Client: The target is large ribosomal subunit protein uL29 from unclassified Porticoccaceae.

Target sequence: MRPSELKNKSLDELEKVSLEEQKNHFNLKVRLSTGQLSETHLLKVARRNIARIKTIINSKSGNDNEK

Starting minibinder: SRRREILERGRALVKFLLEVIENGKAELIKYTSKQLVEALPPALGPEFRRELKRLGEKFVSAVESGASKSELRRIARDIDSLLERAIRLA

Predicted complex (target, then binder):
Amino acid sequence: MRPSELKNKSLDELEKVSLEEQKNHFNLKVRLSTGQLSETHLLKVARRNIARIKTIINSKSGNDNEK
Amino acid sequence: SRRREILERGRALVKFLLEVIENGKAELIKYTSKQLVEALPPALGPEFRRELKRLGEKFVSAVESGASKSELRRIARDIDSLLERAIRLA
Repeated sequence: MRPSELKNKSLDELEKVSLEEQKNHFNLKVRLSTGQLSETHLLKVARRNIARIKTIINSKSGNDNEK
Repeated sequence: SRRREILERGRALVKFLLEVIENGKAELIKYTSKQLVEALPPALGPEFRRELKRLGEKFVSAVESGASKSELRRIARDIDSLLERAIRLA
């Protein structure tokens, strides 16, 4: 997942990408908890992707932070 | 031990679920609820496993019925408490 591709997306598209990555991250955690995950580095990749997407969303939304 | 590690991973999963309940959209909450019963670690004994499964199914049912985030968080905390007890007894 390239940062440049994320920056070109609308906020609606970014939220959709974020949701899908959060689903993937949860799936990886499930597989880890059941001993079914062989590629454990994917957990870090998913976390990094989610953080990157959220940063770009905040950047585009004008930094309207929650209280 | 491996058993302790599996239970600790289960607790981490529940902590993630609490974040999903607090901050996540309904689609993500529903998605995670469908995975939860299968995601919970095999319990140490049949009584823990049965209670864990019952709480997981309670969570799924609560999501399907549109329960409040407060109710969902309460059930998730009950699951975490059960896992904590399992670790202490391991």

Consultant: Every structure here is predicted, and every binding outcome is computed from those structures, not measured.

Client: The first candidate is E27R, in the binder's second helix, where Glu27 rests against the target's Leu19. True or false: binding changes very little from the starting design.

Consultant: False; predicted binding deteriorates. The candidate has no reliable placement on the target, so its contacts are unknown. The charge reversal may be responsible, though a contact with leucine doesn't explain why. The starting design remains the incumbent, our best so far.

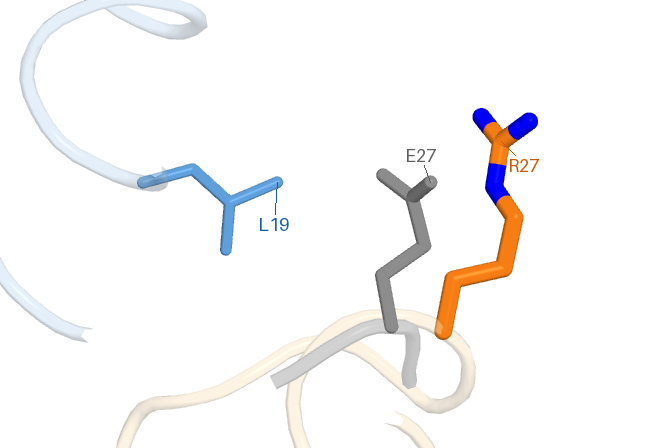
E27R laid onto the earlier pose near target Leu19, with the old side chain gray, the new one orange and target residues blue. Here and below, any dashes link polar atoms that lie close in one sampled model; a bond that most other predictions lack is treated as absent in the text.

Client: Leu13, in the binder's first helix, touches target Phe26, Lys29 and Val30. How does L13I alter the interaction?

Consultant: It leaves the predicted interaction essentially unaltered. Ile13 keeps those neighbors and also reaches target Ser33. The similarly sized hydrophobic side chains probably do the same job, and Leu13 stays.

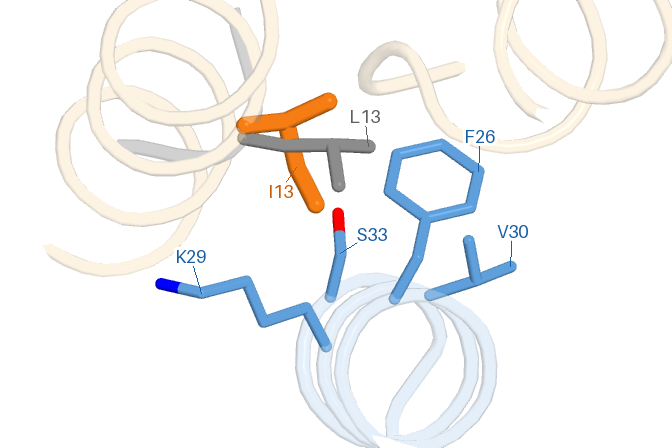
L13I with target Phe26, Lys29, Val30 and Ser33.

Client: Arg9, in the same helix, lies against target Ser33. Could R9N weaken the interaction?

Consultant: Unlikely; it is expected to stay similar. Asn9 touches target Leu32 instead, perhaps trading one modest contact for another. The incumbent keeps Arg9.

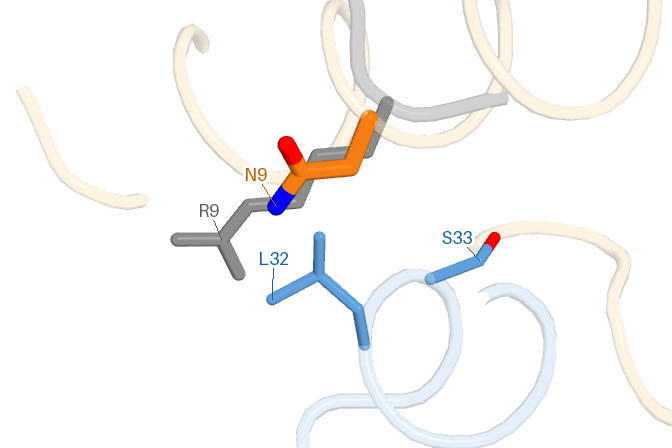
R9N with target Leu32 and Ser33.

Client: Would R9F together with T32I hurt binding? Binder Arg9 meets target Ser33, and Thr32, in the binder's second helix, meets target Phe26.

Consultant: Yes, the pair is predicted to hurt, and neither is kept. No dependable bound arrangement emerges. Both substitutions put hydrophobic bulk in place of polar groups and may fit poorly, but their effects can't be separated.

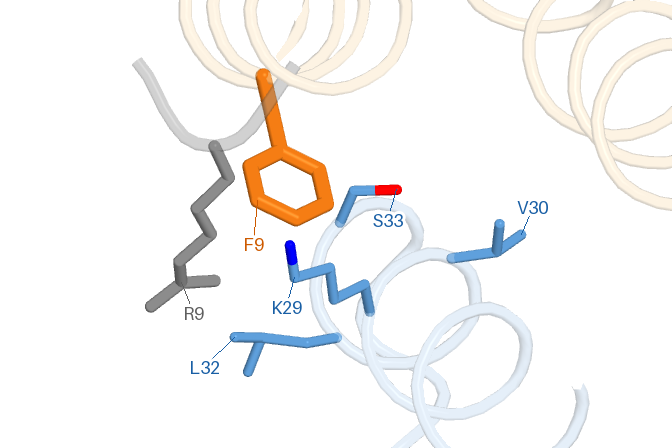
R9F with target Lys29, Val30, Leu32 and Ser33.

Client: Leu28, in the binder's second helix, nestles against target Leu19, Gln22 and Lys23. Is binding better with L28E?

Consultant: No, it is predicted to be worse, and the binder's position becomes uncertain. Leucine probably covers target Leu19 and the hydrocarbon parts of its neighbors, where a carboxylate would be costly to bury. Leu28 stays.

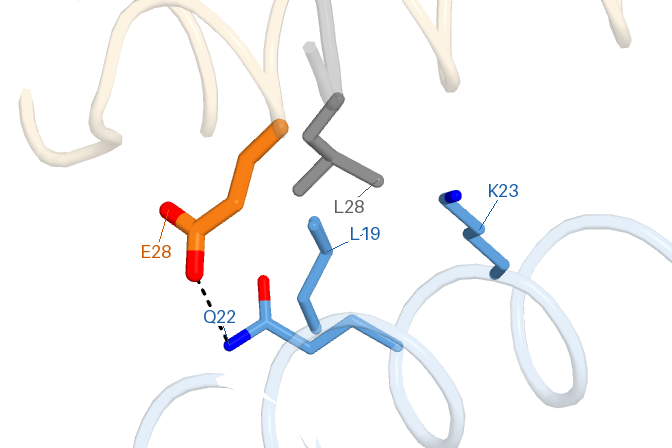
L28E with target Leu19, Gln22 and Lys23.

Client: Back to binder Leu13, against target Phe26, Lys29 and Val30. True or false: compared with the incumbent, L13Y changes binding very little.

Consultant: False; modelled binding deteriorates, with no trustworthy complex to inspect. Since isoleucine is tolerated, tyrosine's larger ring or its hydroxyl may not suit this patch. Leu13 is retained.

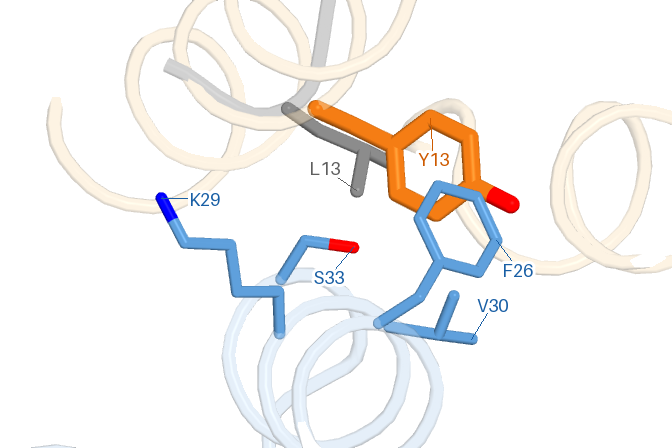
L13Y laid onto the earlier pose, with target Phe26, Lys29, Val30 and Ser33.

Client: In the binder's second helix, Gln35 touches target Phe26 and Ala39 touches target Val30. How do Q35K and A39N together alter the interaction?

Consultant: The predicted interaction is enhanced, and this candidate becomes the incumbent. Lys35 still lies against Phe26, and Asn39 against Val30. Lysine's long hydrocarbon stem may suit the ring, and asparagine offers more surface than alanine, but neither substitution can be credited alone.

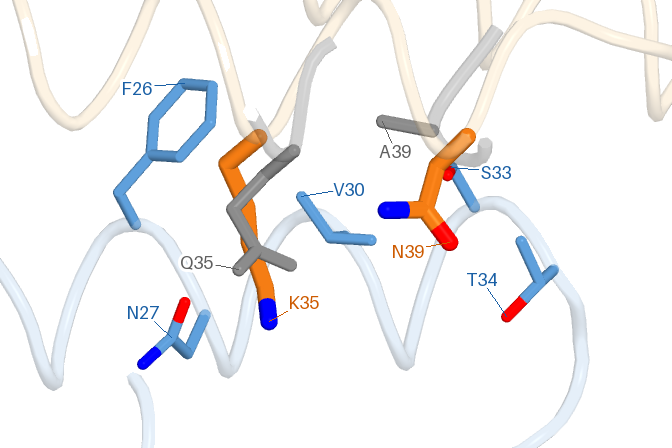
Q35K and A39N with target Phe26, Asn27, Val30, Ser33 and Thr34.

Client: Binder Thr32 sits against target Phe26. Could T32A weaken the interaction?

Consultant: Unlikely; it is predicted to strengthen it, so Ala32 is carried forward. Alanine still touches Phe26, and Val20 in the binder's first helix now reaches that ring too. Removing threonine's branch probably lets the ring settle between the helices. That would fit the earlier setback involving T32I, although R9F clouds that comparison.

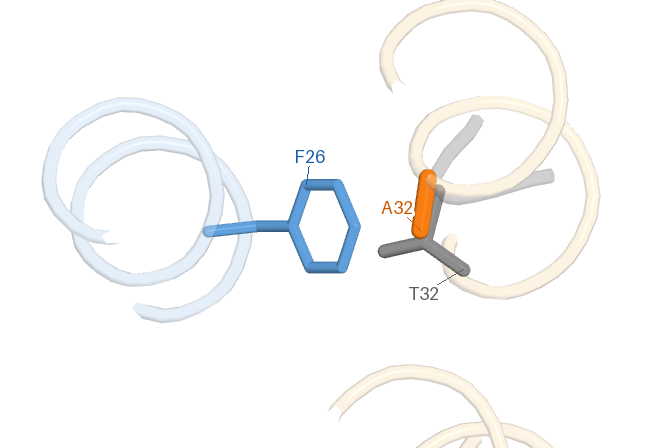
T32A with target Phe26.

Client: Binder Lys35 also leans on target Phe26. Would K35F hurt how the binder sticks?

Consultant: Yes, it's predicted to hurt badly, leaving no convincing bound position. Aromatic rings can pair well, but a rigid ring here may crowd Phe26 where a flexible chain can bend around it. Lys35 stays.

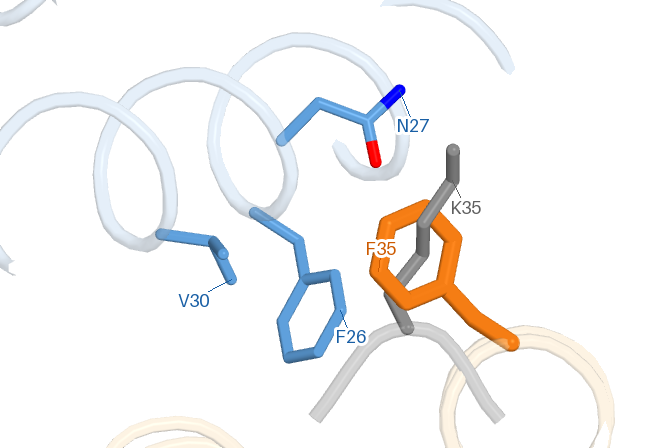
K35F with target Phe26, Asn27 and Val30.

Client: Binder Leu28 contacts target Leu19, Gln22 and Lys23. A helical turn along, Tyr31 touches target Lys23 and Asn27, hydrogen bonding to the latter. Is binding better with L28E plus Y31T?

Consultant: No, it is computed to be far worse, and both are dropped. The complex is too uncertain to show new contacts. L28E is already unfavorable alone. Threonine probably lacks the reach for tyrosine's hydrogen bond, but its share of the loss is unknown.

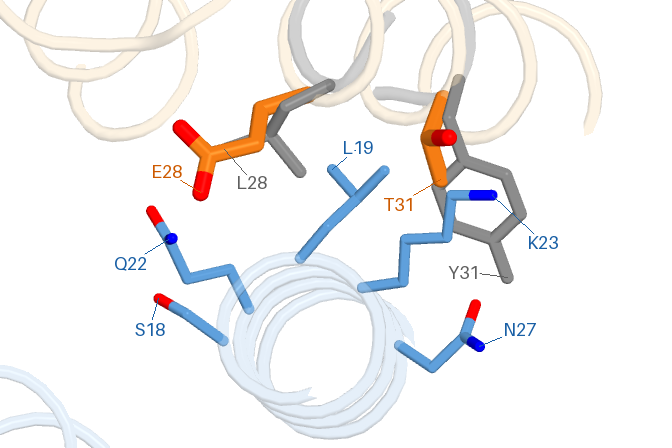
Y31T and L28E laid onto the earlier pose, with target Ser18, Leu19, Gln22, Lys23 and Asn27.

Client: In the incumbent, Arg9 touches target Ser33, while Glu27 touches target Leu19 and forms a salt bridge with target Lys23. True or false: R9H with E27Q changes binding very little.

Consultant: False; predicted binding deteriorates sharply, so the incumbent stands. His9 still meets Ser33 and Gln27 still meets Leu19, but the salt bridge is gone, and binder Leu28 loses touch with Leu19. Alongside E27R, this suggests that negative charge matters at position 27, though His9 may contribute to the loss.

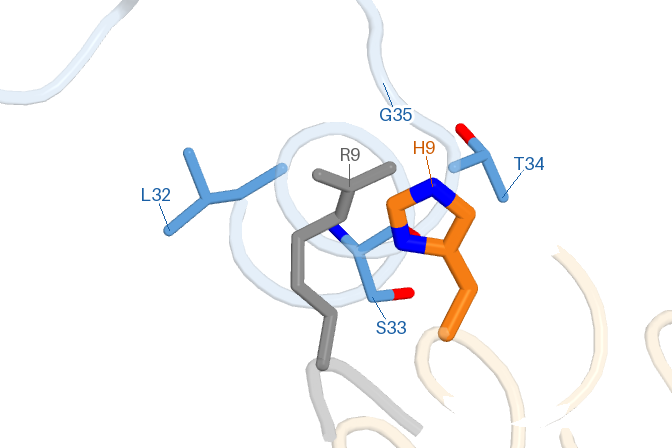
R9H with target Leu32, Ser33, Thr34 and Gly35.

Client: Phe16, in the binder's first helix, lies against target His25, Phe26 and Lys29. How does F16V alter the interaction?

Consultant: The modelled interaction is diminished. Val16 keeps Phe26 and Lys29 but trades His25 for target Val30, and the binder shifts. Its Arg9 moves from target Ser33 to Thr34, its Ala12 meets Ser33, and its Glu19 forms a salt bridge with Lys29. Meanwhile, binder Leu13 loses Lys29 and binder Asn39 loses Val30. The large ring probably holds an alignment that the new contacts can't make up for, and Phe16 stays.

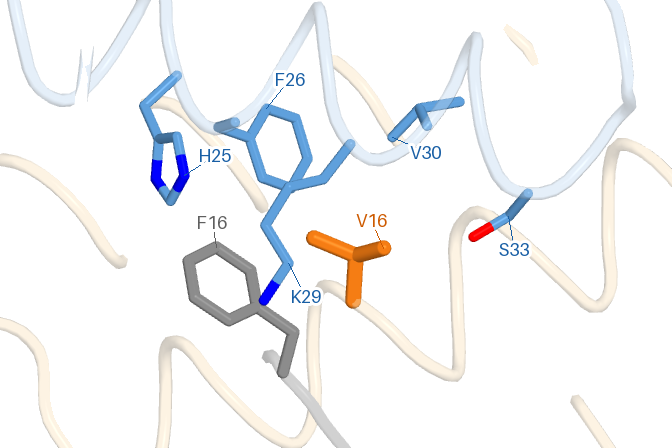
F16V with target His25, Phe26, Lys29, Val30 and Ser33.

Client: Could L28K weaken the interaction? It replaces the binder leucine beside target Leu19, Gln22 and Lys23.

Consultant: Yes, it is expected to weaken it greatly, and no clear binding mode remains. With both charges faring poorly, this position appears to need hydrophobic packing. Lysine may also be repelled by target Lys23. Leu28 is kept.

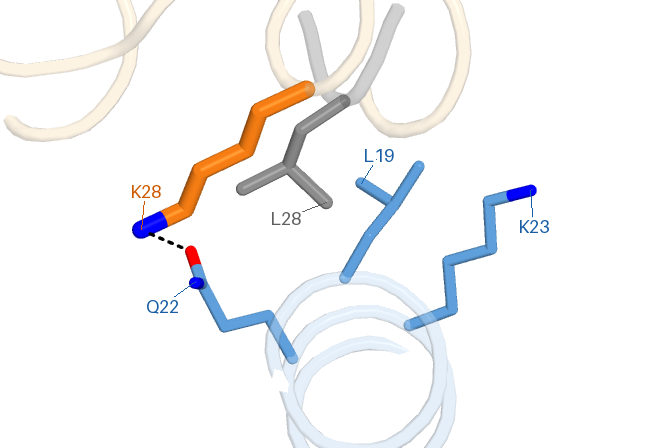
L28K with target Leu19, Gln22 and Lys23.

Client: Binder Asn39 touches target Val30. Would N39L hurt binding?

Consultant: Yes, it's predicted to hurt, so Asn39 stays. Leu39 still meets Val30, but binder Leu28 loses contact with target Leu19. The bulkier hydrophobic side chain may nudge the second helix and loosen the packing at its other end.

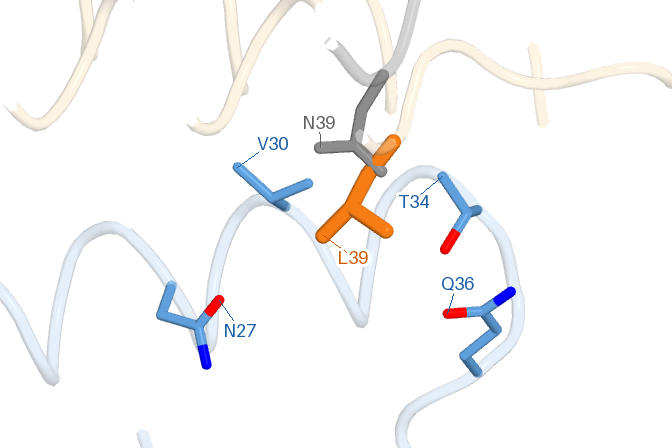
N39L with target Asn27, Val30, Thr34 and Gln36.

Client: Ala43 sits in a binder loop and makes no consistent contact with the target. Is binding better with A43V?

Consultant: Yes, it is predicted to be better, and Val43 joins the incumbent. Valine has no lasting target contact either, but binder Arg9 gains a backbone hydrogen bond with target Ser33. The effect is presumably indirect, perhaps through how the loop positions the helices.

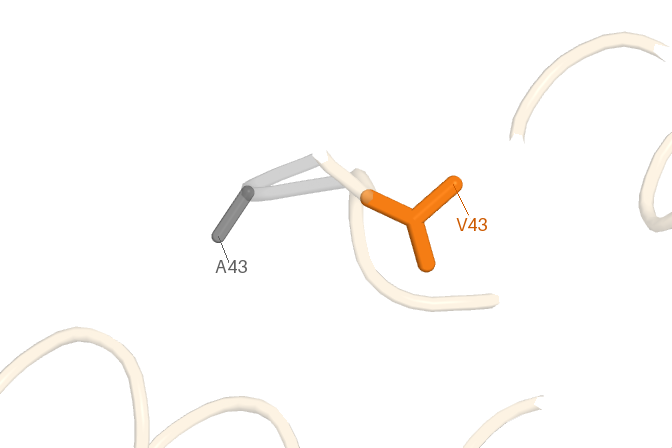
A43V with the old binder laid onto the new pose and no target residue close enough to draw.

Client: Binder Pro41 is another loop residue without a regular partner on the target. True or false: P41A changes binding very little.

Consultant: False; computed binding deteriorates greatly, and Pro41 stays. Ala41 finds no steady partner either, yet binder Arg9 loses its backbone hydrogen bond with target Ser33. Binder Leu13 also leaves target Phe26, and binder Phe16 leaves target His25. Proline restricts the backbone, so it may brace a loop shape that keeps the first helix in place.

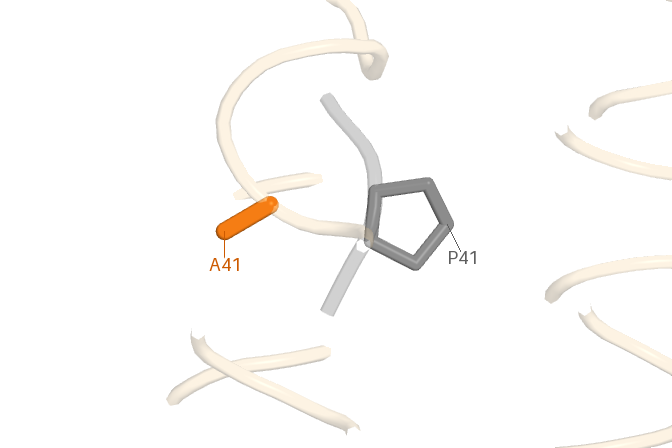
P41A with the old binder laid onto the new pose and no target residue near enough to show.

Client: Which design comes out best overall?

Consultant: The one carrying T32A, Q35K, A39N and A43V. It is predicted to bind far better than the start, and its interface is modelled with confidence.

Final sequence: SRRREILERGRALVKFLLEVIENGKAELIKYASKKLVENLPPVLGPEFRRELKRLGEKFVSAVESGASKSELRRIARDIDSLLERAIRLA

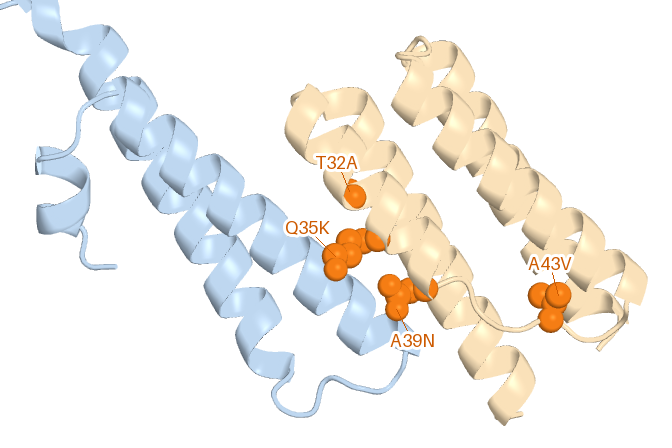
The whole final complex, with the target pale blue, the binder pale orange and side chains that differ from the start as orange spheres.

Client: What does this target want from a binder?

Consultant: The predictions favor a close, largely hydrophobic fit around target Phe26, supplied by binder Leu13, Phe16, Leu17, Val20, Ala32 and Lys35. Size matters within it: leucine or isoleucine at 13, a large ring at 16, a small side chain at 32 and a flexible one at 35. Nearby, binder Asn39 is preferred over leucine against target Val30.

Around target Leu19 and Lys23, they favor hydrophobic binder Leu28 and, probably, a negative charge at 27. Binder Tyr31 hydrogen bonds to target Asn27, and binder Lys25 forms a salt bridge with target Glu15, though neither is tested alone. Binder Arg9 hydrogen bonds to target Ser33, but asparagine does about as well in the starting design. Away from the interface, Pro41 and Val43 are the preferred binder loop residues.

The predictions argue against a charge at binder position 28, arginine at 27, tyrosine at 13, phenylalanine at 35, shrinking Phe16 to valine and replacing Pro41 with alanine.